# Interface edits in a minibinder against a Streptomyces kinase

The target was a kinase from Streptomyces.

Target sequence: MEPDREEVRGLTDMPELAVLVGLQAAGKSTFAGQRFSGRWVRVSKDRYPRSARHKQARQMREVGRALAEGRPVVVDNTNPSPQEWAPLVAAGHTYGARVAAYWFPPDPAGSLRRNAARAGRDRVPETGVRATLSRLRRPTPADGFDAVYEVTFDGRGGFAVREALTAGPDAGPPAGPPAGPSAGPDAGAGG

Starting binder sequence: GDDERRKEMIEDIKGIGTIAFFLGIALKRYKNASPADRAQKYRNFRNLAAVLSDYFTDFLKKFF

A model of the two together, with the target as the first chain:
Amino acid sequence: MEPDREEVRGLTDMPELAVLVGLQAAGKSTFAGQRFSGRWVRVSKDRYPRSARHKQARQMREVGRALAEGRPVVVDNTNPSPQEWAPLVAAGHTYGARVAAYWFPPDPAGSLRRNAARAGRDRVPETGVRATLSRLRRPTPADGFDAVYEVTFDGRGGFAVREALTAGPDAGPPAGPPAGPSAGPDAGAGG
Amino acid sequence: GDDERRKEMIEDIKGIGTIAFFLGIALKRYKNASPADRAQKYRNFRNLAAVLSDYFTDFLKKFF
Repeated sequence: MEPDREEVRGLTDMPELAVLVGLQAAGKSTFAGQRFSGRWVRVSKDRYPRSARHKQARQMREVGRALAEGRPVVVDNTNPSPQEWAPLVAAGHTYGARVAAYWFPPDPAGSLRRNAARAGRDRVPETGVRATLSRLRRPTPADGFDAVYEVTFDGRGGFAVREALTAGPDAGPPAGPPAGPSAGPDAGAGG
Repeated sequence: GDDERRKEMIEDIKGIGTIAFFLGIALKRYKNASPADRAQKYRNFRNLAAVLSDYFTDFLKKFF
């Protein structure tokens, strides 16, 4: 009754790694919950206990393990620069995952406003938001991503996603947003 | 300050180590690959080598 693992993997279980890139309070966690639900493993350093040590190493073990198991992974951190995303890209390529960056263009005033409205430990000092902004770089295919998408608010509680334009003379027409089966639009797990 | 720059350097060295660790795994997967998978596993390995090279070059530019 159960299909062969290779057969299922070849049809529906291609390893995917989504790396979210953007300021605090840019909507990354909401987007992840809407777009990468179901079988997706959601990895975030913010979910580790505050007392936890070596959070980067824990993250990389969790990401590598899930990818080795053929599970799709979304990494929901600020990931502002190659310092953060290059090890993730490496993990993805190690296991043959399709590695995509989801770029949330910075809106510092909006991020500061939404962050200030947060409760408890979700709130980050304004200096943290500004420090992230000073390091923030737009990811590109040259960084090793198989695709780069731009994510913006659609004004109706959701998000618009488009593939970032490539400016090179050898670039073909830009592909549209990922239209295939998103990792289940059903976010049946609350919260 | 100097303390923040030192912390950044240490984190980058850890990043180099992490990428190198995955490069070793990618190499093992290529060596153990079935004939159907060998070309893809080789490309995975080659892509990681490029990632490490860029990361290391960036590191040198920042600190040396």

All structures and changes in binding were computed predictions, not measurements.

## The binder's second helix near target H93

The first mutant carried N47K, in the binder's second helix. The starting design could not be placed reliably on the target, so N47 had no assignable contacts. The edit was predicted to be strongly beneficial, and this mutant became the baseline. K47 lay against target H93 and formed a salt bridge with target D146, suggesting that a long, positively charged side chain helped fix the binder in place.

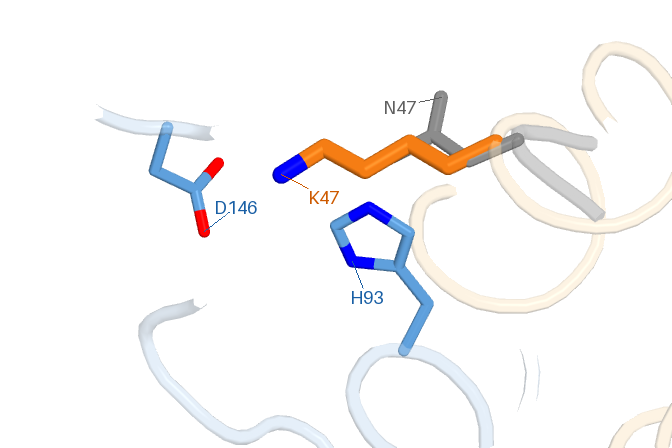
N47K beside target H93 and D146, with the old side chain in gray, the new one in orange and target residues in blue. The close-ups each come from a single predicted structure, whose polar contacts are dashed; the discussion ignores those that don't recur across predictions.

## The binder's first helix along target A86 to Y95

F22L changed a first-helix residue that contacted target M60, G64, A90, A91, T94 and Y95 and made a backbone hydrogen bond to T94. The mutant was predicted to bind much more weakly. L22 kept that bond but reached only target A90, A91 and T94, and binder T18 lost target P87. Leucine was probably too small to span the surface covered by the ring.

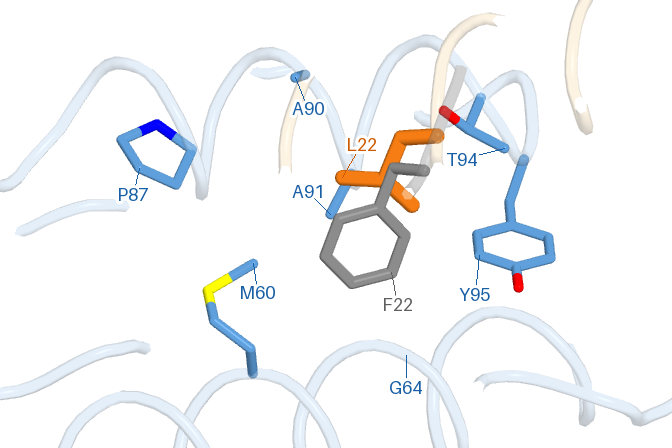
F22L among target M60, G64, A90, A91, T94 and Y95.

One turn earlier, I19L replaced an isoleucine that rested on target A86, P87 and A90. The predicted effect was strongly deleterious. L19 only grazed those residues, and binder F22 lost contact with target G64. Because the two side chains are isomers, the fit seemed to depend on where the chain branched.

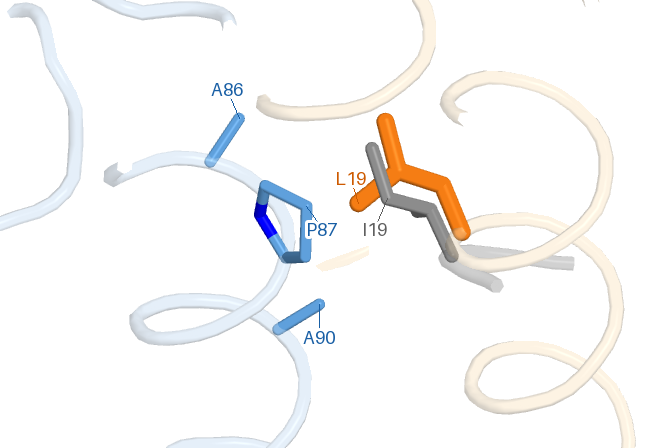
I19L facing target A86, P87 and A90.

F22Y added a hydroxyl to the binder ring that stretched from target M60 and G64 to Y95. Binding was predicted to be weaker. Y22 kept most of the contacts and gained a hydrogen bond to the backbone of target M60, but no longer touched G64. The new bond may not have repaid the cost of fitting a polar group into a largely nonpolar site.

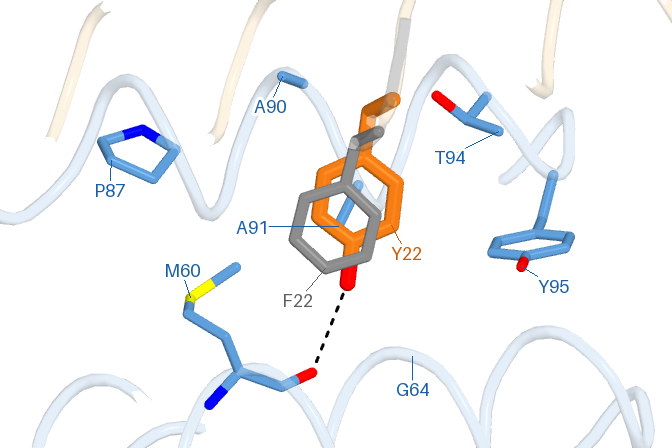
F22Y with target M60, G64, A90, A91, T94 and Y95.

## The interface edges at target Q83 and Y95

D12L, in the first helix, replaced an aspartate that was hydrogen-bonded to target Q83. Predicted binding fell sharply, and the binder no longer had a well-defined position. Leucine's side chain cannot form hydrogen bonds, so the edit probably removed a polar anchor at this edge.

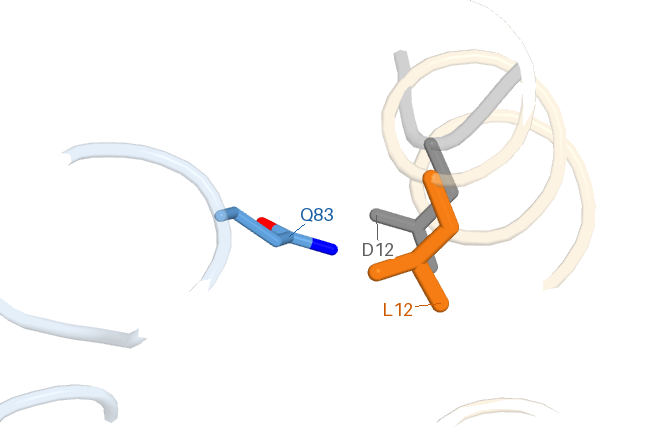
D12L next to target Q83.

In the second helix, Y55W exchanged a tyrosine lying against target Q83 and A86 for tryptophan. This edit was predicted to be highly deleterious. No reliable arrangement of the complex emerged, so contacts could not explain the result, although the fused rings may have been too large for the space.

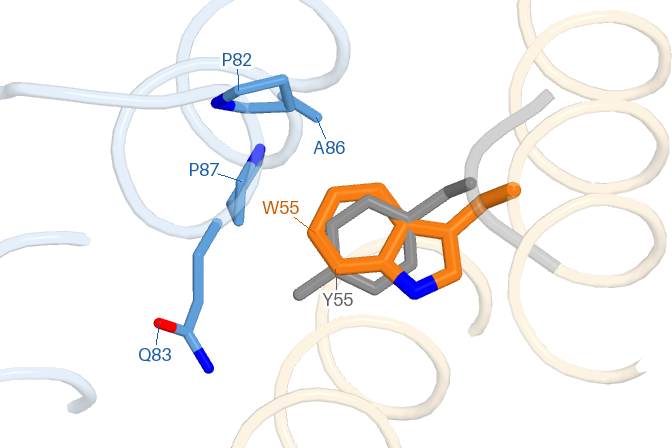
Y55W near target P82, Q83, A86 and P87.

R29Q altered a first-helix arginine that leaned on target Y95 and hydrogen-bonded to the backbone of target T94. The mutant was predicted to bind more weakly, and the baseline still carried N47K alone. Q29 made only glancing contact with those residues, while binder F22, I25 and A26 lost target G64, Y95 and T94, respectively. Arginine's reach appeared to help seat this whole stretch of helix.

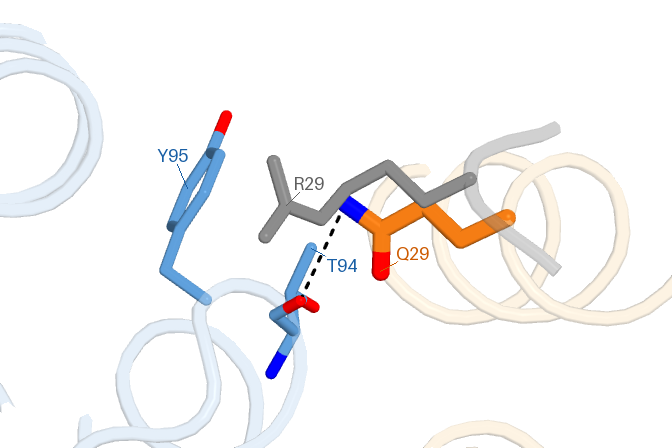
R29Q beside target T94 and Y95.

## The binder's first helix around target P87

G15F placed an aromatic side chain where a binder glycine had only brushed target P87. Much weaker binding was predicted, and the mutant could not be positioned with confidence. A bulky, rigid ring may have crowded the gap between the two proteins, but there were no dependable contacts to confirm this.

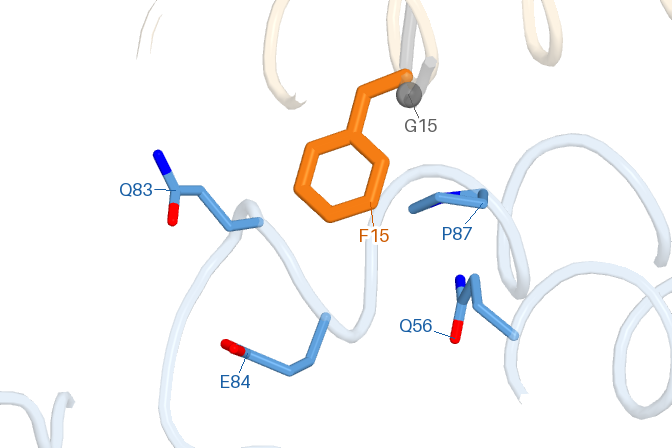
G15F with target Q56, Q83, E84 and P87.

I19D substituted aspartate for the binder isoleucine that met target A86, P87 and A90. The edit was predicted to be strongly deleterious. The binder adopted a different pose, in which D19 formed salt bridges with target R113 and R114. The original nonpolar patch probably could not accommodate a charge, and the new ion pairs apparently did not compensate.

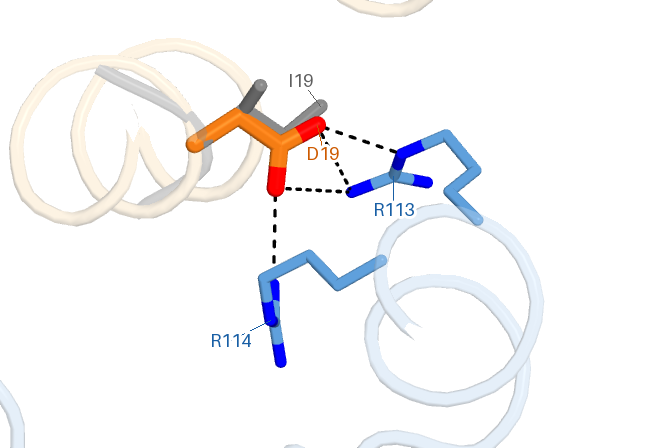
I19D with target R113 and R114, the old binder overlaid on the new pose.

G15N introduced a small amide in place of the binder glycine that skimmed target P87. This mutant was predicted to bind much more tightly, making N47K/G15N the baseline. N15 hydrogen-bonded to the backbone of target Q83 and lay against P87. Binder T18 and I19 lost target P87, and binder V51 lost target A86. The likely advantage was a side chain that could reach the target backbone, unlike glycine, without the bulk of phenylalanine.

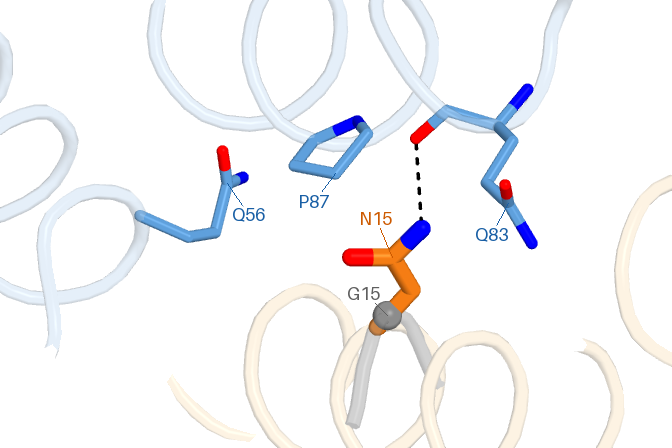
G15N near target Q56, Q83 and P87.

I19A shortened the binder isoleucine, which in the new baseline touched target A86 and A90. The prediction was a large loss of binding. A19 scarcely reached target A90, and binder N15, I25 and Y55 lost their packing against target P87, Y95 and Q83, respectively. Together with the leucine and aspartate mutants, this suggested that the position needed isoleucine's size, shape and nonpolar character alike.

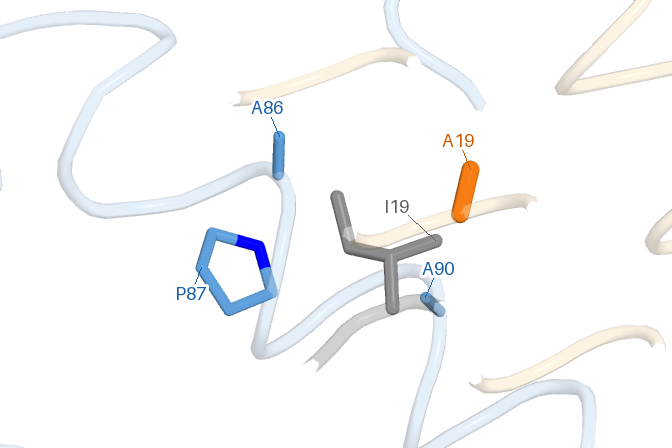
I19A opposite target A86, P87 and A90.

## Both binder helices around target T94

R29V put a short, branched residue in place of the first-helix arginine that engaged target Y95 and the backbone of target T94. It was predicted to be highly deleterious. V29 had no persistent contact with the target, and binder I25 and A26 lost target Y95 and T94, although binder L48 and V51 gained target H93 and A86. As with glutamine, insufficient reach was a plausible cause.

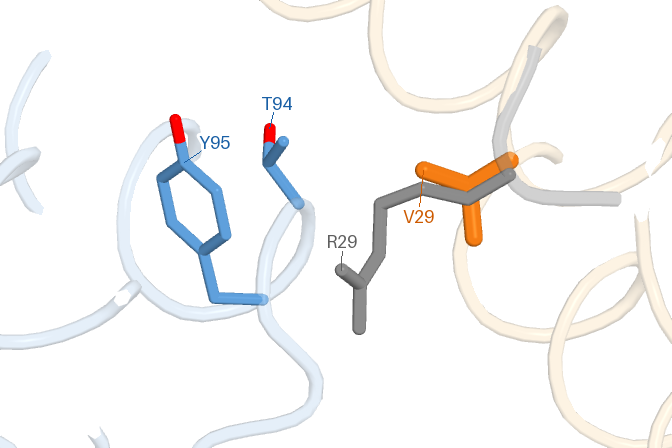
R29V with target T94 and Y95.

L48T changed a second-helix leucine that sat against target A90. The edit was predicted to be beneficial and was carried forward, giving the baseline N47K/G15N/L48T. T48 retained that contact and hydrogen-bonded to both the backbone and side chain of target T94. Binder I19 regained target P87, and binder V51 gained target A86 and A90. The hydroxyl probably supplied a polar anchor, while the smaller side chain may have let the helices settle closer.

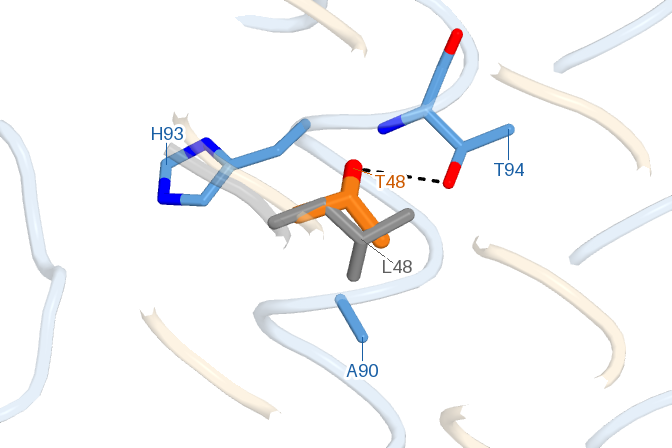
L48T beside target A90, H93 and T94.

## The binder's second helix along target Q83 to T94

Y55F removed the hydroxyl from the binder tyrosine that contacted target Q83 and A86. The change was predicted to be neutral and was not retained. F55 kept target A86 but not Q83. The hydroxyl therefore seemed dispensable, and the contrast with tryptophan pointed to ring size as the tighter constraint.

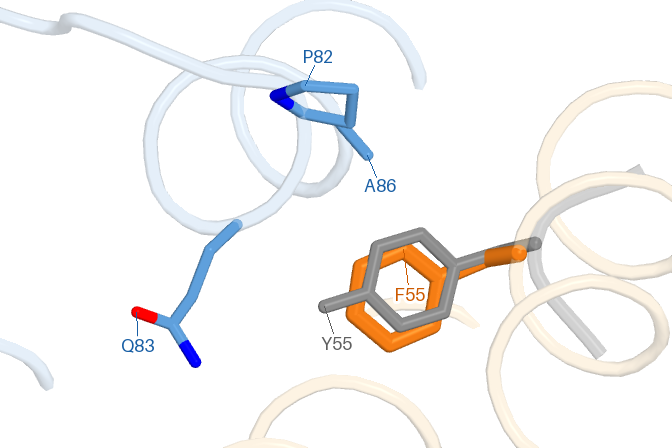
Y55F near target P82, Q83 and A86.

T48F replaced the binder threonine that touched target A90 and hydrogen-bonded to target T94. The mutant was predicted to bind more weakly, so threonine stayed. F48 contacted only target A90, binder F22 lost its backbone bond to target T94, and binder I19 lost target A86. Binder R29 gained a hydrogen bond to the backbone of target Y95, and binder V51 reached target V89. Like leucine, phenylalanine probably fell short because it could not offer T94 a polar partner.

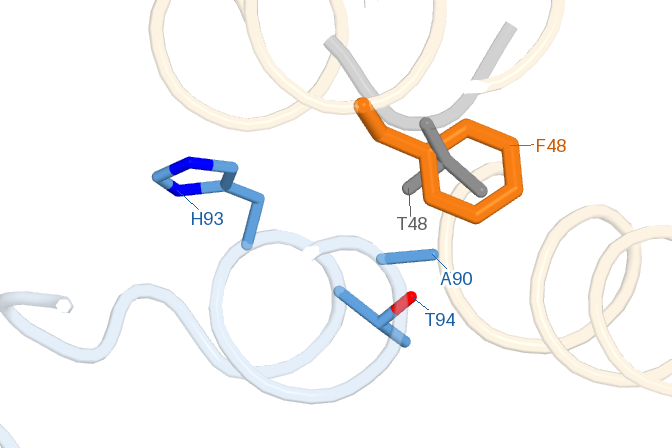
T48F facing target A90, H93 and T94.

## Polar binder positions near target Q83 and G96

E11Y replaced a first-helix glutamate that had only marginal contact with target Q83. Predicted binding was essentially unchanged, and the baseline stood. Y11 rested against Q83, but extra contact at this peripheral site appeared to contribute little.

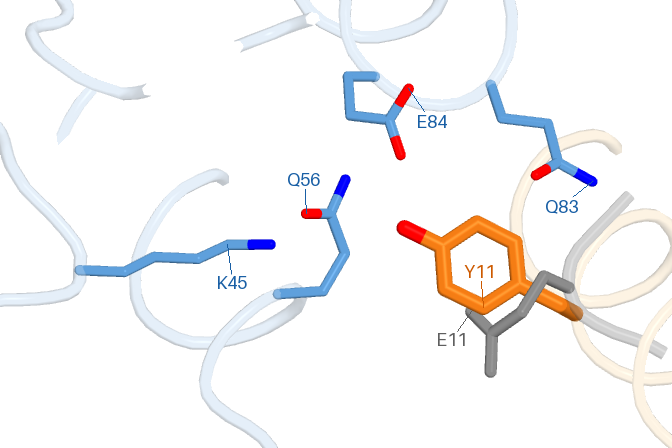
E11Y with target K45, Q56, Q83 and E84.

N15S shortened the binder asparagine that bonded to the backbone of target Q83 and touched target P87. The edit was predicted to be neutral, and asparagine was kept. S15 preserved the hydrogen bond but not the packing, while binder T18 and F22 gained target P87 and A90, respectively. This supported the inference that the position mainly needed a small hydrogen-bond donor.

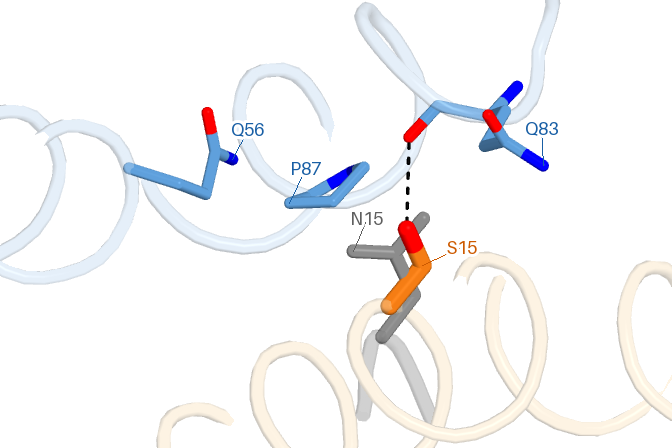
N15S beside target Q56, Q83 and P87.

N44Q lengthened a second-helix residue that lightly skirted target H93, T94, Y95 and G96. The mutant was predicted to bind about as tightly as the baseline and was not adopted. Q44 made firmer contact with target G96, a loop residue that probably offered too little surface to matter.

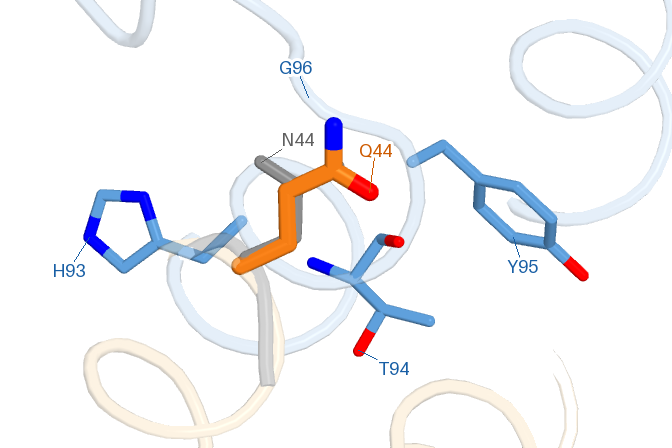
N44Q near target H93, T94, Y95 and G96.

## The interface as a whole

The best design was N47K/G15N/L48T. It was predicted to bind much more tightly than the starting design, with a confidently modelled interface.

Final binder sequence: GDDERRKEMIEDIKNIGTIAFFLGIALKRYKNASPADRAQKYRNFRKTAAVLSDYFTDFLKKFF

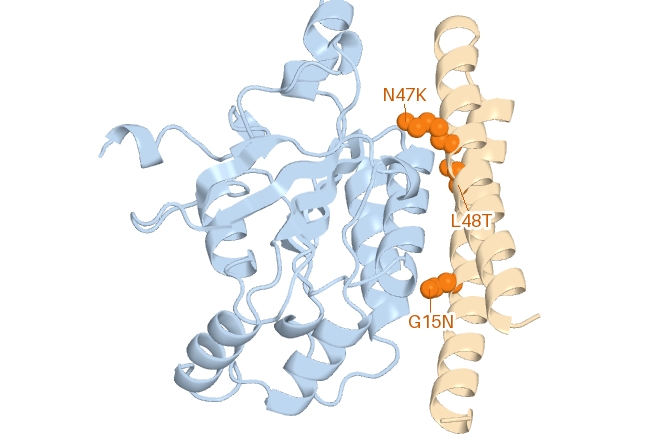
The final complex, with the target in pale blue, the binder in pale orange and side chains that differ from the start as orange spheres.

The predictions favored a closely fitted nonpolar core, with isoleucine at binder position 19 against target A86, P87 and A90, and phenylalanine at 22 spanning target M60, G64, A91, T94 and Y95. Binder T18, I25, A26 and V51 added surrounding contacts. A single aromatic ring suited position 55, and a long arginine at 29 reached target Y95.

Around this core, they favored polar binder residues with specific partners: aspartate at 12 for target Q83, asparagine or serine at 15 for that residue's backbone, lysine at 47 for target D146, and threonine at 48 for target T94. They argued against oversized rings at 15 and 55, large nonpolar residues at 12 and 48, shorter side chains at 29, a smaller or hydroxylated residue at 22, and changes of shape, size or charge at 19. Added contact at peripheral binder positions 11 and 44 brought no predicted gain.